The target is a toxin from Campylobacterales, possibly a single domain of it.

Target sequence: MYKWNEDKNSTLKSQRGFSFDDVLSEMKENGVLDNYKHPNVDKYPNQYIYVIELGGYVHYVPYVFDGDDIFLKNIIPSRKLHKKYAKEK

Starting minibinder sequence: SNEDADDVGGLGGKSSRSERKAFNMLNPNIEAMRKQGISDEAIISLTRSALSETGVTSAADLIDNISDVVKTLARLVEEHKASQ

Here is the predicted structure of the unmutated complex.
């Protein structure tokens, strides 16, 4: 199942307007724009990235595996990824 | 883009949007299989078998059943390796 820290989830909703629940809803509706292992394997050896569009802007969602479950760590808006995926049309 | 030519040779020709989304969501598991030396043909077959065995037909089904899909795929991969 998908898991997260609930205090972080509440903070993200109040400060950035999106929660991990919103991430799951977007993934169910439209999938992800990309999904890959974090390129900095030395600093983040077991971290992966979802790339998704939330509220018309591209975010990335770092995650880790916890056994068969997935732990979502954050929701981060990215100008670099927005420019990349907004231009792929 | 949303063009129909998305990887037609690698995923059985008539891949639905739902199947492509499911494979994209499982990309790290697919890459792990590739690193173990499993052929692309076997990767596709194993991944489809995991989706079929868990009854997943959409991205929403995958999200709701992600643990079962990941667990099933891992078992099928081990069975595949034991048969080689």
């Amino acid at each position: 199942m998908y898991k997260w820290n609930e205090d972080k989830n509440s903070t993200l909703k109040s400060q950035r307007g999106f929660s991990f629940d919103d991430v799951l809803s977007e993934m169910k509706e439209n999938g992800v724009l990309d999904n890959y292992k974090h390129p900095n394997v030395d600093k983040y050896p077991n971290q992966y990235i979802y790339v998704i569009e939330l509220g018309g802007y591209v975010h990335y969602v770092p995650y880790v595996f916890d056994g068969d479950d997935i732990f979502l760590k954050n929701i981060i808006p990215s100008r670099k990824l927005h420019k990349k995926y907004a231009k792929e049309k | 883009s949303n063009e129909d030519a998305d990887d037609v040779g690698g995923l059985g020709g008539k891949s639905s949007r739902s199947e492509r989304k499911a494979f994209n969501m499982l990309n790290p598991n697919i890459e792990a299989m590739r690193k173990q030396g499993i052929s692309d043909e076997a990767i596709i077959s194993l991944t489809r078998s995991a989706l079929s065995e868990t009854g997943v037909t959409s991205a929403a089904d995958l999200i709701d059943n992600i643990s079962d899909v990941v667990k099933t795929l891992a078992r099928l991969v081990e069975e595949h390796k034991a048969s080689q």

All structures and effects on binding described here are computed, not measured.

The first trial makes two mutations in the starting binder, p.Met25Val and p.Ala60Phe. Met25, in helix 1, lies against target Met27, Val32 and Tyr50, and its backbone hydrogen-bonds to target Asn35. Ala60, in helix 3, rests on target Lys28. The calculation disfavors the pair. The variant cannot be placed reliably on the target, so contacts offer no explanation, and the starting design remains the parent, the best design so far and the basis for the next trial.

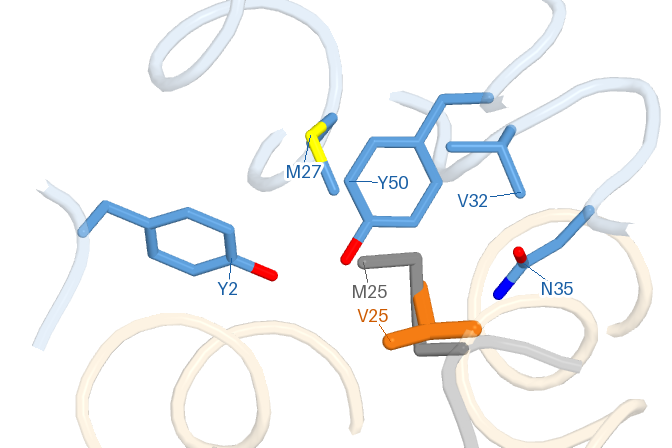
The p.Met25Val site, with the old side chain gray, the new one orange, and target Met27, Val32, Asn35 and Tyr50 blue. In every panel, a dashed line is a polar contact in that particular model; the discussion ignores those that don't recur across predictions.

Trial 2, p.Asn24Arg, changes a helix 1 residue that hydrogen-bonds to the backbone of target Val32. The modelled interface improves greatly, and this variant becomes the parent. Arg24 keeps that bond, lies along target Val32 and Asp34, and bonds through its own backbone to target Asn35. The longer side chain probably helps by covering surface that asparagine cannot reach.

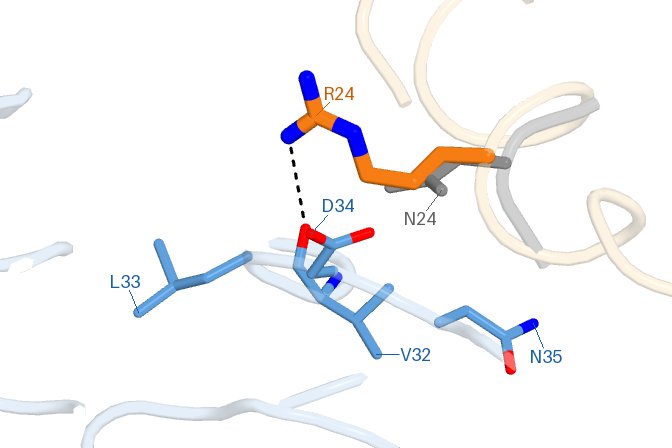
p.Asn24Arg beside target Val32, Leu33, Asp34 and Asn35.

In trial 3, p.Pro28Ala removes a helix 1 ring that sits against target Asn35 and Tyr48. The mutation is strongly disfavored and is dropped. No dependable binding pose emerges, so the cause is uncertain, though proline may supply both a compact packing surface and a useful backbone constraint.

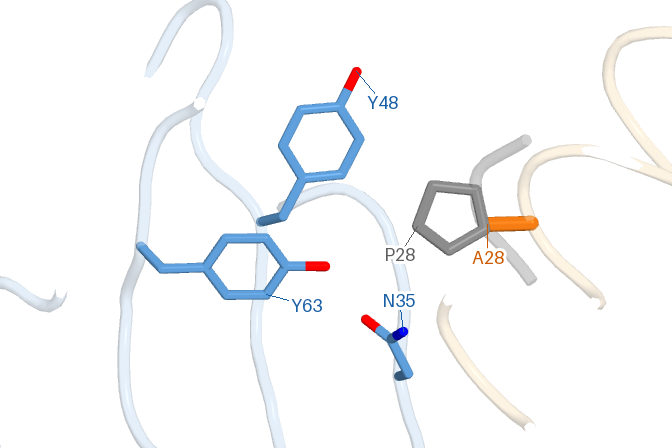
p.Pro28Ala overlaid on the parent's pose, with target Asn35, Tyr48 and Tyr63.

Trial 4 combines p.Asn27Tyr with p.Asp64Gln. Asn27, in helix 1, hydrogen-bonds to the backbone of target Asn35, while Asp64, in helix 3, forms a salt bridge with target Lys28. The modelled interface deteriorates, and the parent stands. Tyr27 leans on target Asn35 without the bond, and Gln64 only grazes the lysine. Either lost polar interaction could be responsible.

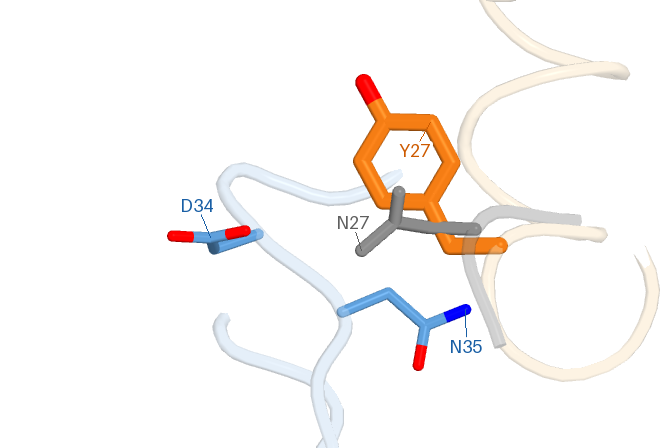
p.Asn27Tyr near target Asp34 and Asn35.

Trial 5 pairs p.Arg24Leu with p.Ser67Asp. Arg24 contacts target Val32, Asp34 and Asn35; Ser67, in helix 3, hydrogen-bonds to target Asp69 and the backbones of target Met1 and Asp68. The calculation is essentially indifferent, and the parent is kept. Leu24 loses the bond to target Val32 but retains its packing and its backbone bond to Asn35, while Asp67 merely brushes target Asp68. Packing may matter more than charge at position 24, although the two mutations could offset each other.

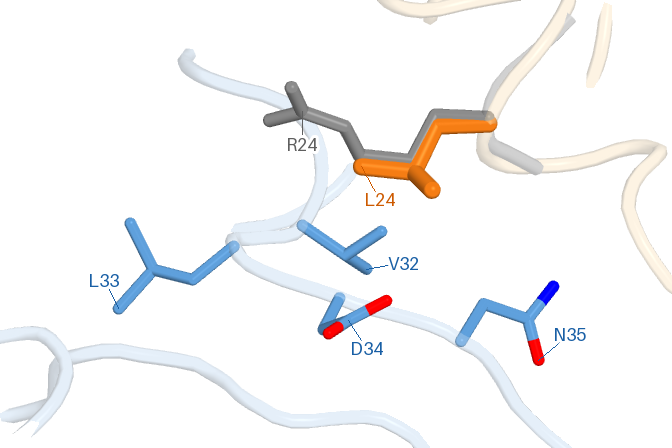
p.Arg24Leu alongside target Val32, Leu33, Asp34 and Asn35.

Trial 6 introduces p.Asp6Ala, in a loop with no lasting target contact, and p.Ile63Val, at a helix 3 position nestled against target Tyr2, Met27 and Lys28. The calculation favors the pair, and both are carried forward. Val63 keeps those neighbors and adds target Leu24, although binder Met25 leaves target Tyr50. A smaller side chain may let the helix settle more snugly, but the loop mutation could also contribute.

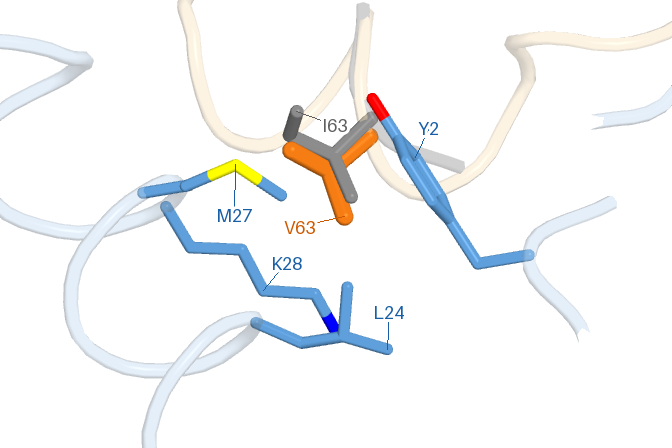
p.Ile63Val among target Tyr2, Leu24, Met27 and Lys28.

In trial 7, p.Asn27Leu replaces the amide that bonds to the backbone of target Asn35. The modelled interface improves, and the mutation joins the parent. Leu27 trades the bond for packing against the same residue, suggesting that a medium-sized aliphatic surface is worth more here than a hydrogen bond that must compete with water.

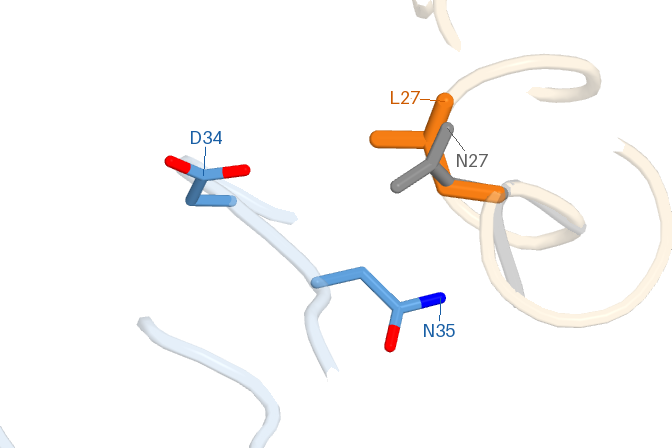
p.Asn27Leu next to target Asp34 and Asn35.

Trial 8, p.Val63Met, lengthens the side chain facing target Tyr2, Leu24, Met27 and Lys28. It is strongly disfavored, so valine stays. Met63 touches the same residues, but the binder shifts: its Arg24, Pro28 and Val70 lose their packing with target Asp34, Phe65 and Asp68, respectively. The site seems too tight to take methionine without disturbing distant contacts.

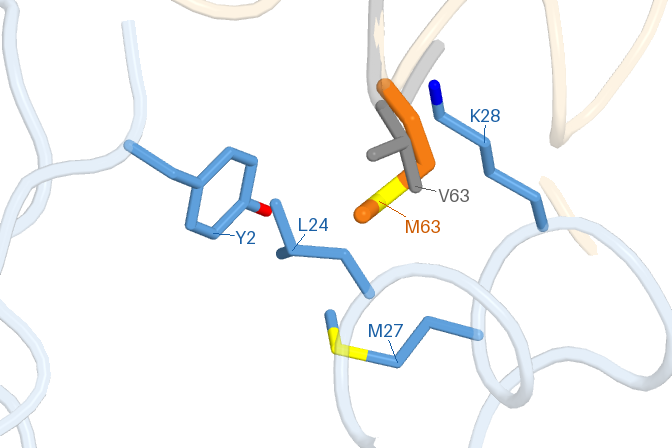
p.Val63Met with target Tyr2, Leu24, Met27 and Lys28.

Trial 9 makes p.Leu27Arg and p.Ala60Ser, at positions resting on target Asn35 and Lys28, respectively. The calculation disfavors the combination, and neither is kept. Arg27 forms a salt bridge with target Asp34 in place of the Asn35 contact, while Ser60 still meets the lysine. The new ion pair may not repay the lost packing, though this trial cannot separate the two mutations.

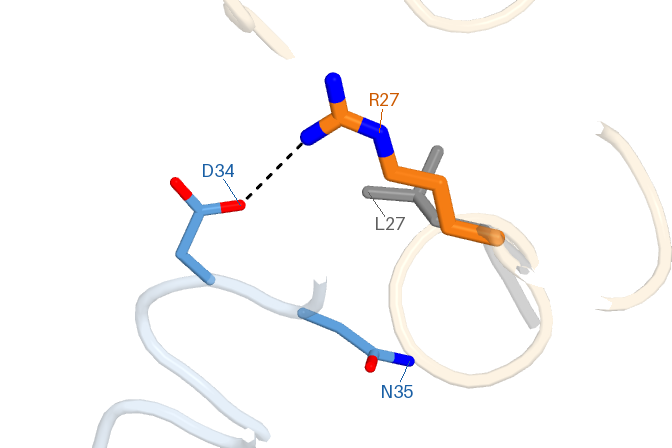
p.Leu27Arg beside target Asp34 and Asn35.

In trial 10, p.Leu27Gly removes the side chain that covers target Asn35. The modelled interface deteriorates, leaving the parent in place. Gly27 hardly reaches that residue, and binder Pro28 and Val70 come away from target Phe65 and Asp68. Lost packing and glycine's poor helix propensity are both plausible causes.

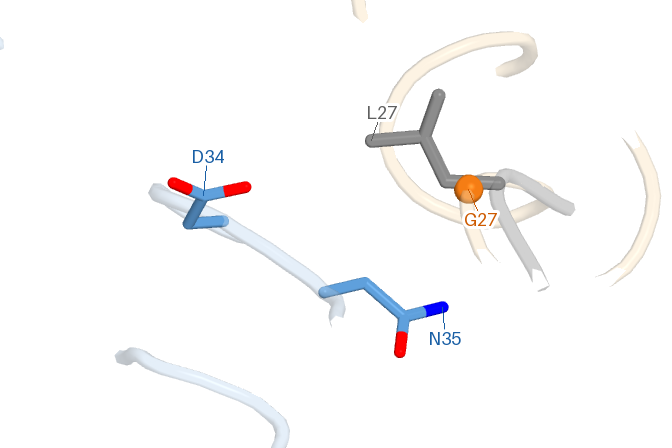
p.Leu27Gly near target Asp34 and Asn35.

Trial 11 alters helix 3 with p.Ala59Arg and p.Val70Ala. Ala59 only skims target Met27, Lys28 and Gly31, and Val70 lies against target Asp68. The modelled interface deteriorates sharply, and both mutations are discarded. Arg59 bonds to the backbone of target Met27 and contacts target Asn30 and Gly31, while Ala70 nearly loses Asp68. Binder Lys21, Arg24 and Val63 also give up contacts, although Met25 regains target Tyr50. Crowding at position 59, lost bulk at position 70, or both may be to blame.

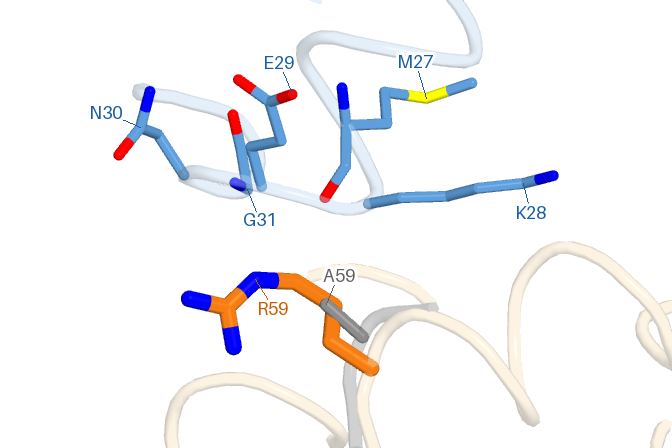
p.Ala59Arg with the target segment from Met27 to Gly31.

Trial 12 brings together p.Ser15Leu, in a loop that makes no consistent target contact, and p.Val70Leu, at the position touching target Asp68. Favored by the calculation, this variant becomes the parent. Leu15 still has no steady partner, whereas Leu70 now lies against target Phe65 and Ile70. Reaching this hydrophobic patch is the likelier benefit, but neither mutation is tested alone.

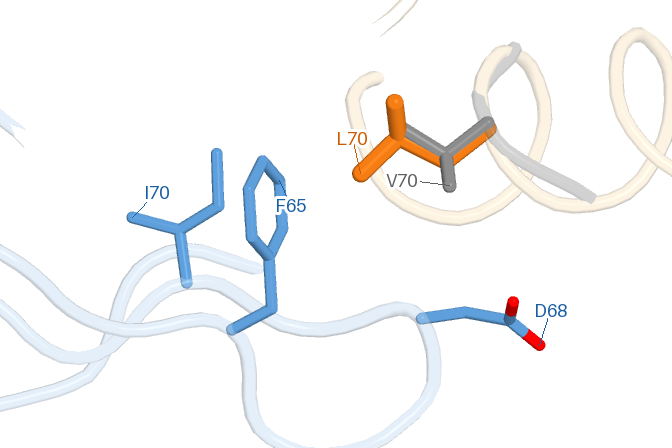
p.Val70Leu among target Phe65, Asp68 and Ile70.

In trial 13, p.Ile66Phe puts an aromatic ring where helix 3 meets target Met1, Tyr2 and Ile70. The calculation strongly disfavors it, and isoleucine is retained. Phe66 loses target Met1, while binder Met25, Val63 and Leu70 part from target Met27, Leu24 and Ile70, respectively. The rigid ring probably wedges the surrounding surfaces apart.

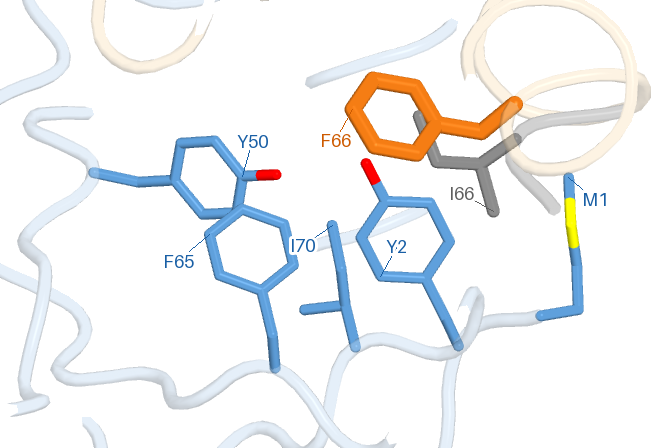
p.Ile66Phe with target Met1, Tyr2, Tyr50, Phe65 and Ile70.

Trial 14, p.Ala59Tyr, enlarges the residue that lightly brushes target Met27, Lys28 and Gly31. The mutation is disfavored and set aside. Tyr59 spreads over target Lys28, Asn30 and Gly31, but binder Lys21, Arg24 and Met25 lose their packing with target Asn30, Asp34 and Met27. As the arginine variant also suggests, a large residue here appears to gain contacts at the expense of helix 1.

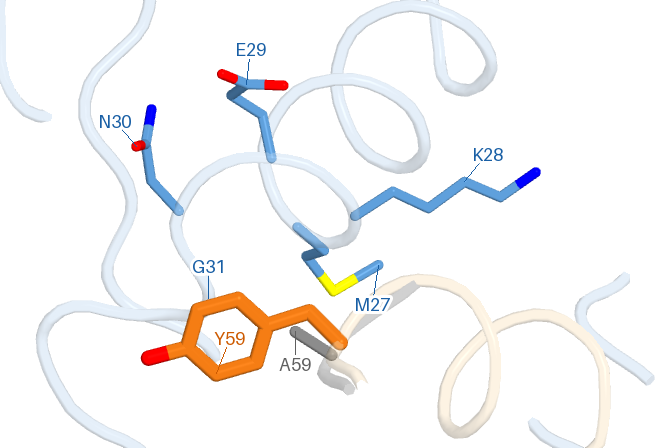
p.Ala59Tyr beside the target segment from Met27 to Gly31.

Trial 15, p.Leu70Arg, places a charge at the position facing target Phe65 and Ile70. The modelled interface is about as good as before, so the parent stays. Arg70 contacts target Phe65 and Asp68 and bonds to the backbones of target Gly67 and Asp68. These bonds may compensate for losing target Ile70 and for binder Met25 leaving target Met27.

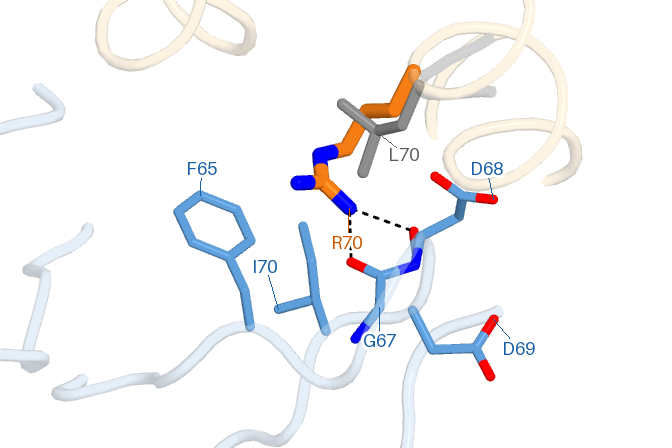
p.Leu70Arg near target Phe65, Gly67, Asp68 and Ile70.

Trial 16 tests p.Leu27Arg alone, again replacing the leucine on target Asn35. The calculation disfavors it, and leucine remains. The salt bridge to target Asp34 reappears, so arginine is costly even without p.Ala60Ser. A surface ion pair, which must shed water to form, probably returns less than the packing it replaces.

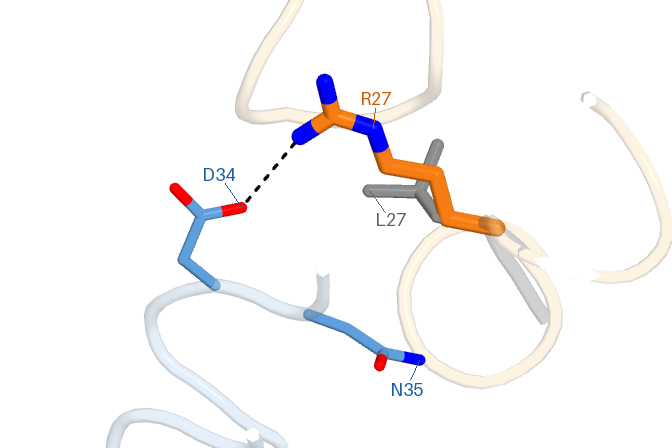
p.Leu27Arg with target Asp34 and Asn35.

In trial 17, p.Leu26Lys changes a helix 1 residue that scarcely touches target Asn35. The modelled interface deteriorates markedly, and the mutation is rejected. Lys26 is just as peripheral, and binder Pro28 loses target Phe65. Contacts explain little of so large an effect; the leucine may support the binder's own fold.

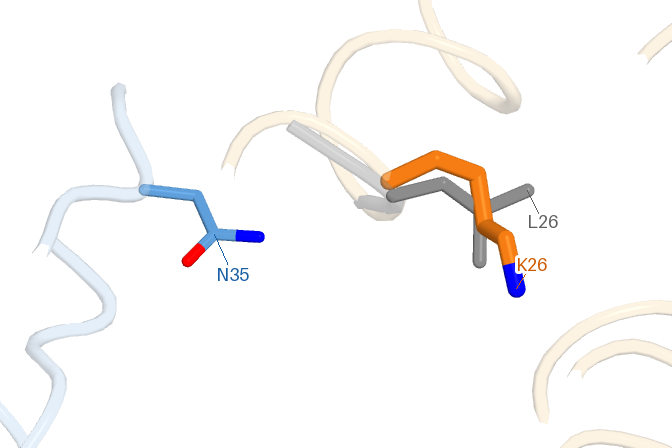
p.Leu26Lys next to target Asn35.

Trial 18, p.Leu70His, substitutes a polar ring for the leucine lying on target Phe65 and Ile70. The calculation shows no clear preference, and the parent is retained. His70 keeps both neighbors, also touches target Asp68 and bonds to its backbone, while binder Ile66 loses target Ile70. The gains and the loss appear to balance.

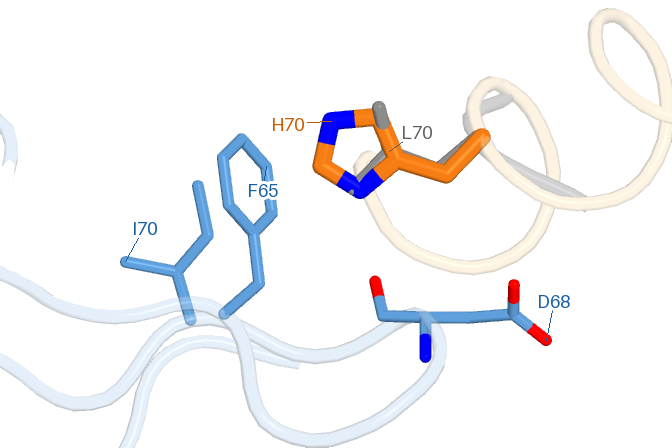
p.Leu70His among target Phe65, Asp68 and Ile70.

The best design overall is that of trial 12, which the calculation strongly favors over the start, with a confidently predicted interface. It carries p.Asp6Ala, p.Ser15Leu, p.Asn24Arg, p.Asn27Leu, p.Ile63Val and p.Val70Leu.

Final sequence: SNEDAADVGGLGGKLSRSERKAFRMLLPNIEAMRKQGISDEAIISLTRSALSETGVTSAADLVDNISDVLKTLARLVEEHKASQ

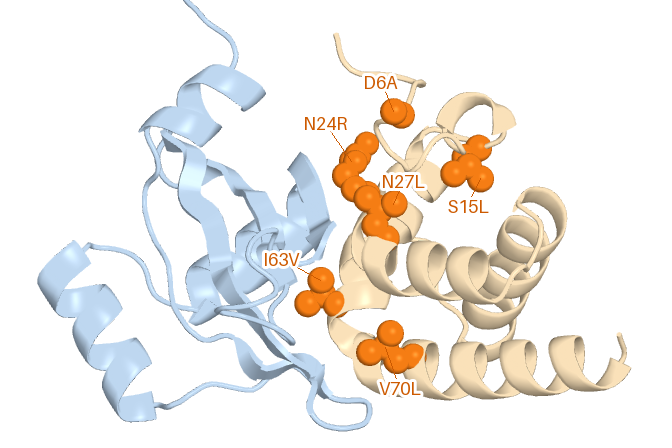
The final complex, with the target pale blue, the binder pale orange, and side chains that differ from the start as orange spheres.

Against this target, the predictions favor a binder whose helix 1 follows the target stretch from Val32 to Asn35. Binder position 24 suits a side chain long enough to pack there, arginine or possibly leucine. Position 27 prefers leucine to asparagine, arginine or glycine. Pro28, against target Tyr48 and Phe65, is best preserved, as are Leu26 and probably Met25.

On helix 3, the predictions favor compact aliphatic residues, Val63 and Ile66, against the surface around target Tyr2, along with a small residue at position 59 and probably Asp64 opposite target Lys28. Position 70 is more permissive: leucine, arginine and histidine all reach target Phe65 and fare alike. The changes to avoid are extra bulk at binder positions 59, 63 and 66 and positive charge at 26 or 27, even when the model shows a new contact.